The binder covers a face of single-stranded DNA-binding protein made of beta strands and their adjoining loops, where charged side chains lie among exposed aromatic rings. It meets this surface with two helices. All structures and outcomes here are computed, and none rests on a binding measurement.

Target: MNKIAATGRVVADAELRFTAAGDPIASFRLASDVGFGDKKTTNWFACQIWGKRGEALAPHLTKGQQVTVFGQLTLREWTNKDGVKAISPDIRVDEIELQGGKQSTAPAKDGGSAPFHVTDEMIPF

Starting binder: SPNEERYLRSMMRNINRFRAEVEEAEARGDPRAEQMRQELAALEEMYDYEKQFYDEEMAAEQQ

Here is the predicted structure of the unmutated complex.
Amino acid sequence: MNKIAATGRVVADAELRFTAAGDPIASFRLASDVGFGDKKTTNWFACQIWGKRGEALAPHLTKGQQVTVFGQLTLREWTNKDGVKAISPDIRVDEIELQGGKQSTAPAKDGGSAPFHVTDEMIPF
Amino acid sequence: SPNEERYLRSMMRNINRFRAEVEEAEARGDPRAEQMRQELAALEEMYDYEKQFYDEEMAAEQQ
């Protein structure tokens, strides 16, 4: 049993998939930076949010969205298409916090909480 | 399953759009192009990871 906390950004819009039983799973890639300057490295977590909560959150987990996830880490071994063993750092998310806009009840546009969705025009790419 | 096929196609479509953006940024010398290429590689790895499980599921169903 473990508990990981990781802060980072959603790399691409979360995708919904469904189990054979019809249970929804929101899946996304989390880029979590460690270190500073030239020593900075990025951890690429595969995150999954199970159930109706994941389905409800998926539209908000858009490219560039900054989040903090709390959950269980599994280092899952798989064999890539070249026959080489690889490790996927999988997080089954128990709790998630969307950064930069948690106060959703403010009378919005006048100076209240900003939506925490980053638009494409605000992301430099 | 049909749902998994749709999921994988959606991932690949998004990867292809992003690859075009990365290639354009590289061509114009955008200083963010290196980070964008790393992000693309991470998405491609996730696709390969998910596709492997799908292909294994299909092979088991045919036996």

Each variant edits the binder and is compared with the baseline, the best design so far.

What does A42S do in the second helix? The modelled interface improves, and this variant becomes the baseline. Like alanine, serine makes a backbone hydrogen bond with target R29 and touches W44, but it also rests against R29. That closer fit probably explains the gain.

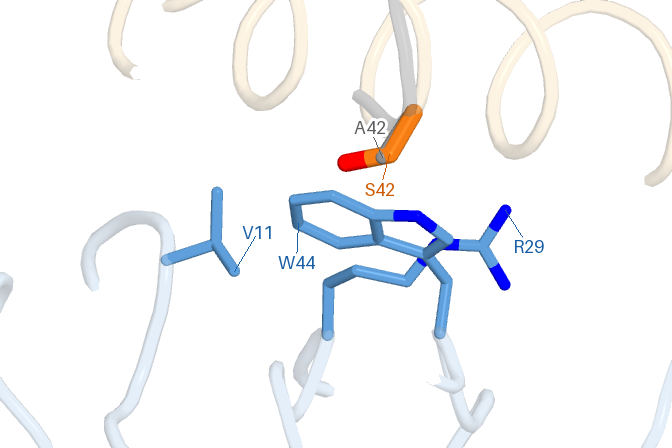
A42S beside target V11, R29 and W44, with the old side chain gray, the new one orange and target residues blue. Throughout, dashed lines are the polar contacts of just the one model drawn; the discussion ignores those that don't recur across predictions.

How does M36I/E39D/E45N fare? The modelled interface deteriorates, so the baseline stays. Position 36 makes no steady contact either way, and D39 keeps the salt bridge to target R9. N45, however, gives up glutamate's salt bridge to target R29 and its contact with W78, while binder Y49 loses target D90. These losses may contribute, though no edit is isolated.

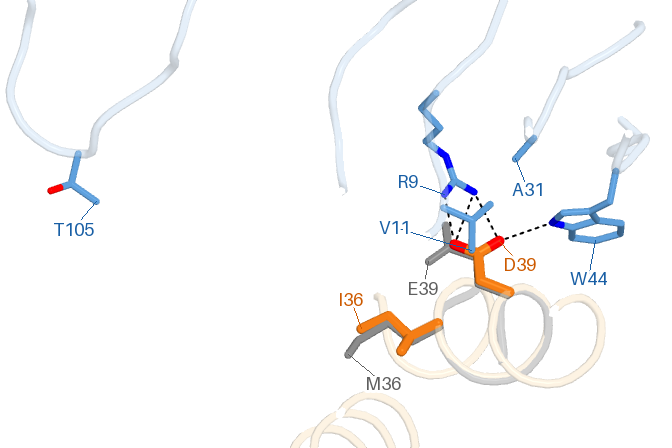
E39D and M36I with target R9, V11 and W44.

What follows from Y7Q/R32T/E50D? The modelled interface deteriorates sharply, leaving no reliable pose, and the edits are dropped. Binder Y7 had lain against target E15 and R17, E50 had paired with R17, and R32 had no steady partner. Losing the ring is a plausible cause, but there are no dependable new contacts to inspect.

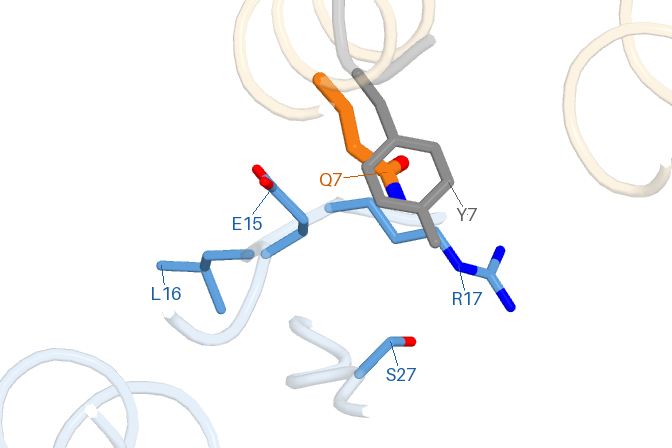
Y7Q near target E15, R17 and S27.

And S10G/F18Q/E50D? This combination improves the modelled interface and is carried forward. In the first helix, G10 loses serine's hydrogen bond to target E15, but Q18 forms one with target K63, which phenylalanine could only lean against. D50 keeps the R17 salt bridge, so it seems unlikely to explain the previous variant's collapse alone. Binder N14 also gains contacts with target A12 and the D13 backbone.

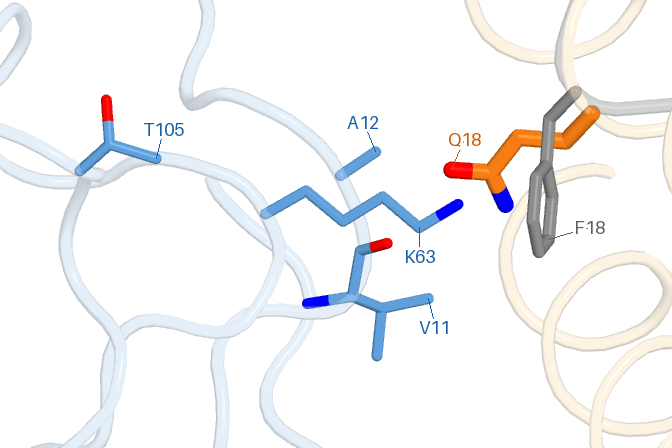
F18Q near target V11, A12 and K63.

What happens with S42A/D48N/D50Q? A large deterioration of the modelled interface rules it out. A42 gives up the extra contact with target R29. The neutral amides N48 and Q50 cannot make the salt bridges that the aspartates made to target K81 and R17, although Q50 still hydrogen bonds to R17. Lost charge pairing and a looser fit may both matter.

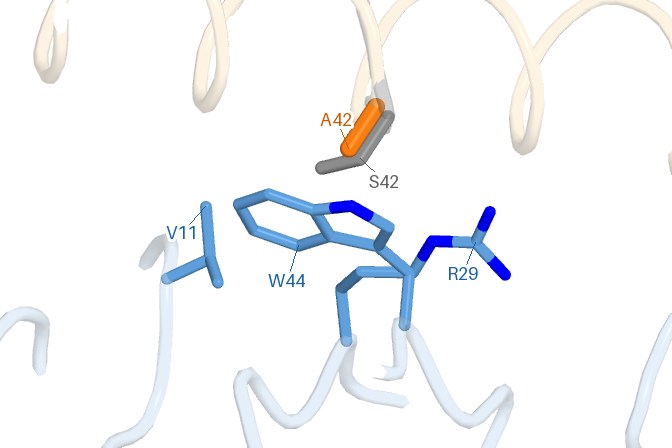
S42A beside target V11, R29 and W44.

Where does Y7E/Q18E/E45S lead? The modelled interface deteriorates severely, with no trustworthy pose, and the baseline stands. The edits remove the ring over target E15, R17 and S27, change the partner of K63, and take away a salt bridge to R29. Both variants lacking an aromatic residue at binder position 7 have lost their pose, suggesting that the ring anchors the first helix.

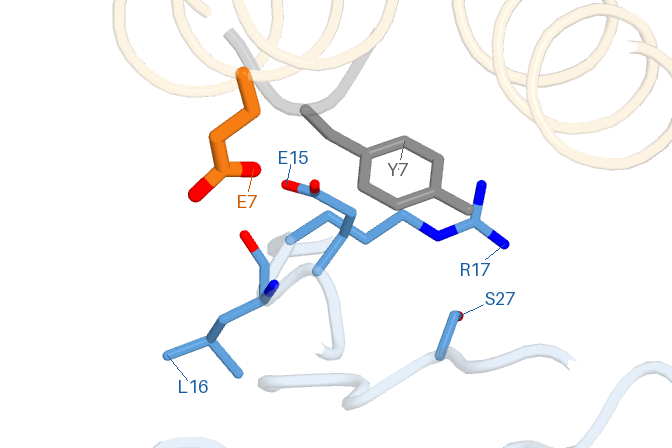
Y7E near target E15, R17 and S27.

What is the effect of E39D/M46L/D55E? The modelled interface improves, giving a new baseline. The shorter D39 still pairs with target R9 and now hydrogen bonds to W44. L46 touches only target R29, where methionine also reached S27 and F28, and E55 has no steady contact. Binder Q35 gains a hydrogen bond to target T42. Since E39D also appeared in a rejected variant, it does not guarantee a gain.

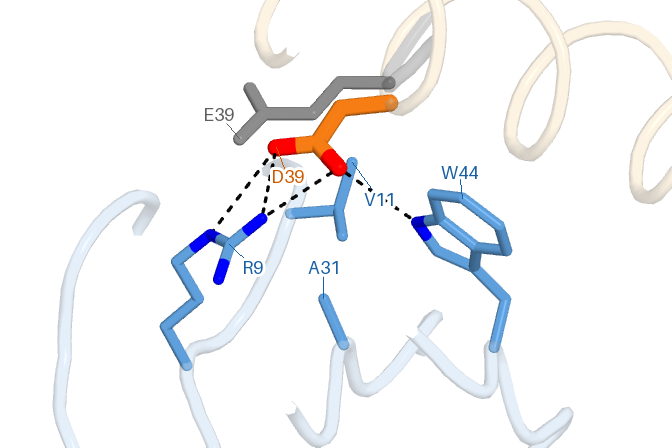
E39D with target R9, V11, A31 and W44.

What does N14F do on its own? It makes the modelled interface deteriorate and is discarded. In the first helix, asparagine touched target A12 and hydrogen bonded to E15 and the D13 backbone. Phenylalanine cannot make those bonds and instead meets target V11 and W44 in a different pose. The polar contacts probably help hold the helix in register.

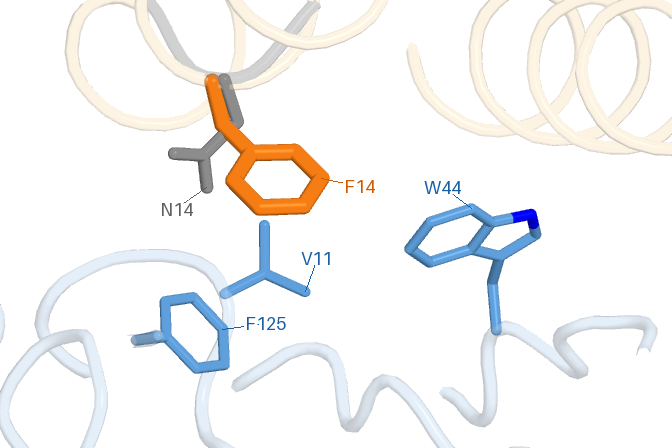
N14F with target V11, W44 and F125, the old binder laid onto the new pose.

How about E21V? The modelled interface is essentially unchanged, and the baseline keeps E21. Valine loses the salt bridge to target K63 and finds no steady replacement. That pair seems dispensable, perhaps because water competes well for exposed charges.

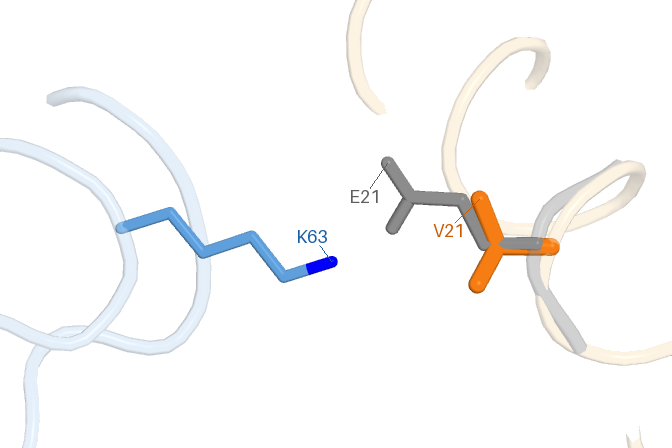
E21V near target K63.

How does Y7F/M11L/L46D compare? Here the modelled interface improves, and all three edits are kept. F7 loses the hydroxyl's bond to target S27 but preserves the ring contacts, and L11 settles against target E15, which methionine only grazed. D46 replaces a nonpolar contact with a salt bridge to target R29, as binder E45 lets go of that arginine. Binder Q52 gains contacts with target W78 and N80. The credit cannot be divided among the edits.

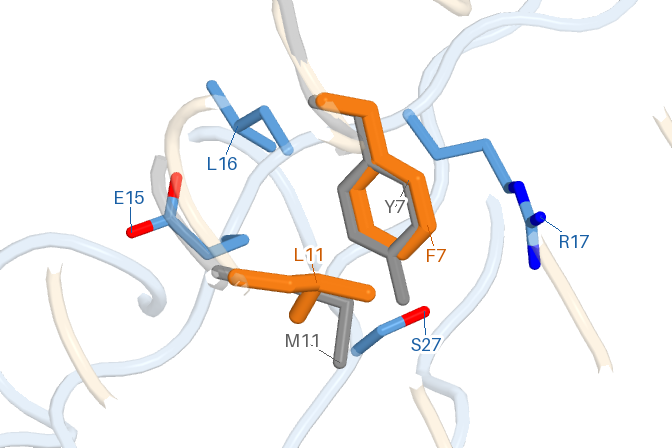
Y7F and M11L against target E15, L16, R17 and S27.

What comes of L11F/E21D/D48E? The modelled interface deteriorates greatly, so none is retained. D21 still pairs with target K63, and E48 gains contact with W78 and a salt bridge to K81. Yet F11 hardly reaches target E15, and binder F7 and N14 lose target S27 and A12, respectively. The bulky ring may unseat the first helix, outweighing the new bridge.

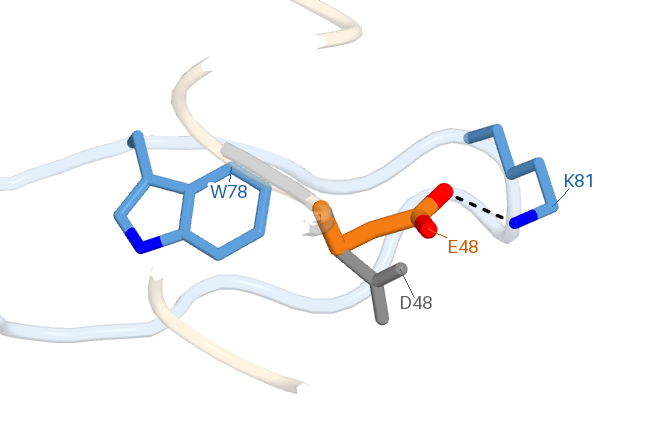
D48E near target W78 and K81.

What does R32K change? The modelled interface stays much the same, as does the baseline. Neither basic side chain steadily touches the target from this spot on the second helix. A salt bridge from binder E55 to target K81 disappears at little apparent cost.

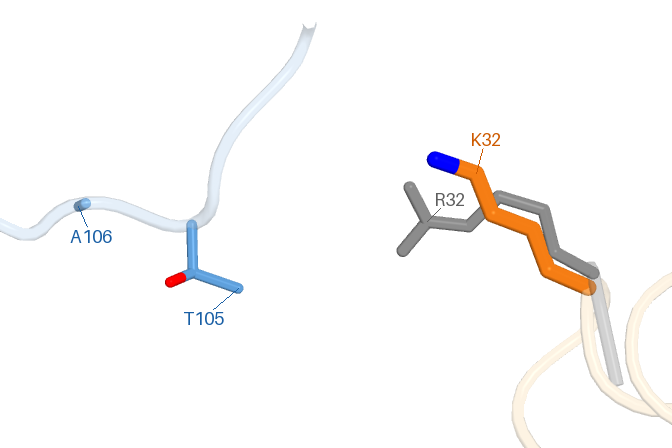
R32K with target T105 and A106.

And Q35M/Q38E/F53M? The modelled interface holds about level, and the edits are not adopted. M35 trades a hydrogen bond to target T42 for contact with R9, E38 rests against W44 as glutamine did, and position 53 has no steady partner before or after. These sites appear tolerant, though opposing effects could cancel.

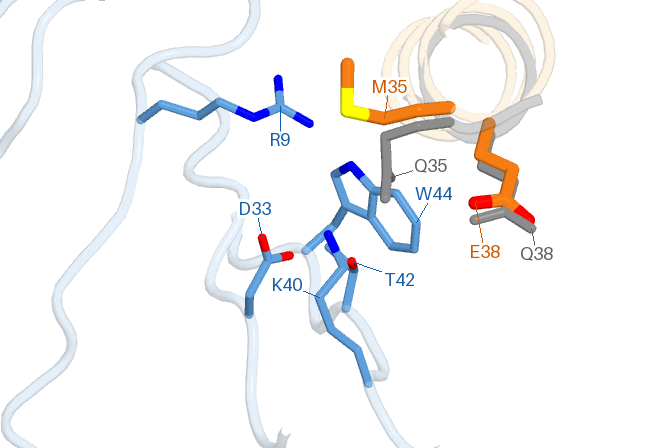
Q35M and Q38E near target R9, T42 and W44.

What results from F7W/D46E/D48M? The variant is set aside because the modelled interface deteriorates markedly. W7 covers the same target residues as phenylalanine, E46 still pairs with R29, and position 48 still only brushes W78. Elsewhere, binder E4, L11 and Q18 lose interactions with target R17, E15 and K63, respectively. The larger side chains may disturb the first helix's seating, but their own contacts do not explain the drop.

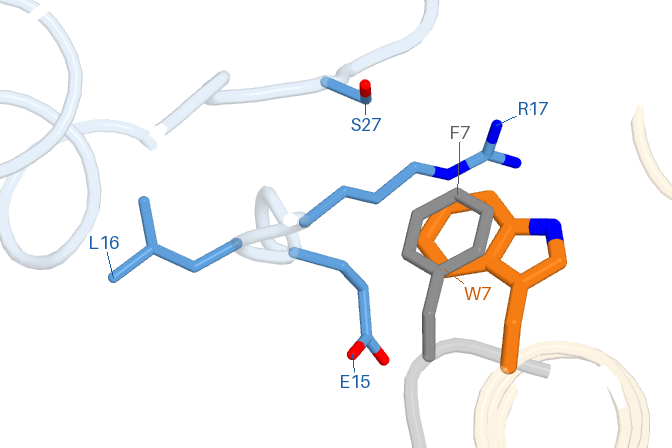
F7W against target E15, R17 and S27.

How does Q18L/S42G/D46M turn out? The modelled interface deteriorates steeply, and the baseline remains. L18 cannot make glutamine's hydrogen bonds to target K63 and the V11 backbone. G42 keeps its backbone bond but has no side chain to set against target R29 and W44. M46 reaches target S27 and F28 while forfeiting the R29 salt bridge. Any of these losses could contribute.

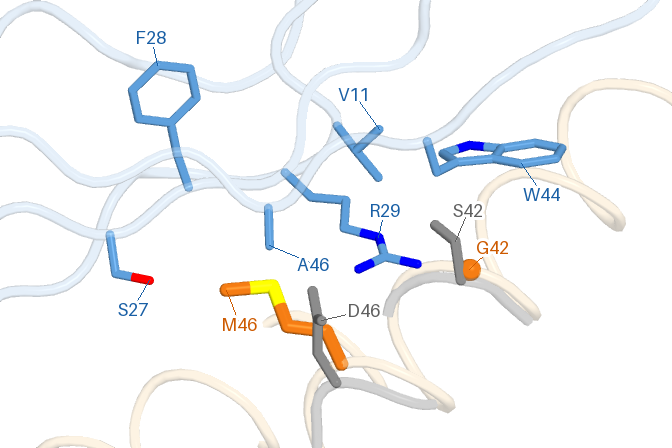
D46M and S42G near target S27, F28, R29 and W44.

What does D46W do alone? It causes a large deterioration of the modelled interface and is rejected. Tryptophan spreads over target S27, F28, R29 and A46 but cannot pair with the arginine's charge. Although binder E45 resumes that pairing, L11, N14 and Q18 all lose interactions. The ring probably adds more bulk than this site comfortably holds.

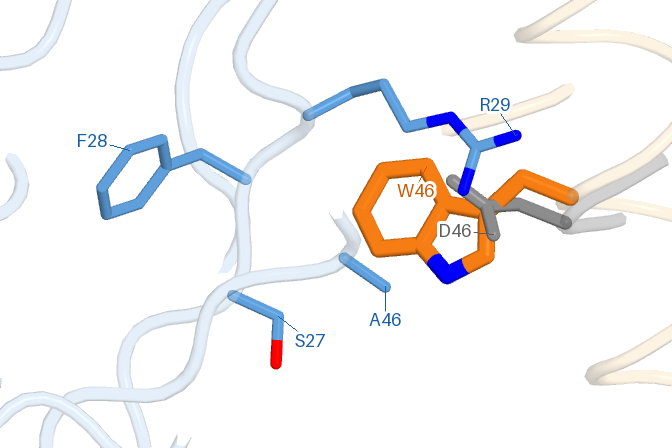
D46W against target S27, F28, R29 and A46.

The best design is the baseline reached with Y7F/M11L/L46D, which also carries A42S, S10G, F18Q, E50D, E39D and D55E. Its interface is confidently modelled and predicted to be far better than the starting one.

Final binder: SPNEERFLRGLMRNINRQRAEVEEAEARGDPRAEQMRQDLASLEEDYDYDKQFYEEEMAAEQQ

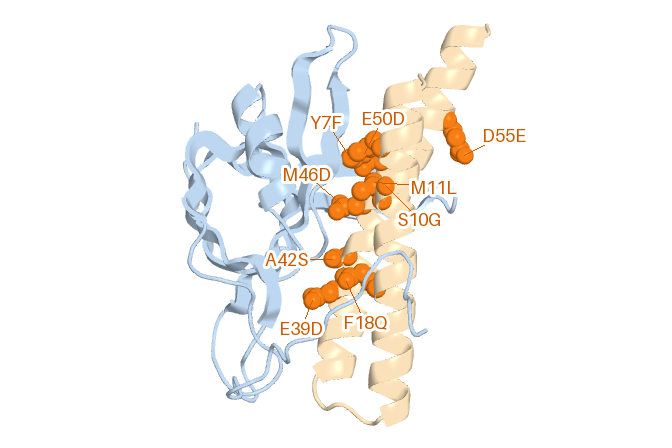
The final complex, with the target pale blue, the binder pale orange and side chains that differ from the start as orange spheres.

On the binder's first helix, the predictions favor phenylalanine or tyrosine at position 7 over target E15, R17 and S27, with leucine at 11 beside it. They favor amides at 14 and 18, hydrogen bonding to target E15, K63 and the loop backbone at V11 and D13. On the second helix, they favor serine at 42 against target R29 and W44, and aspartates at 39, 46 and 50 facing target R9, R29 and R17. Binder Y49 and Q52 cover target W78, though neither was varied.

Binder positions 21 and 32 appear forgiving. The predictions argue against large rings at 14 and 46 and, less directly because those edits came in groups, against losing the ring at 7, enlarging 11 or neutralizing 50. Overall, they favor compact, chemically matched side chains that leave both helices seated.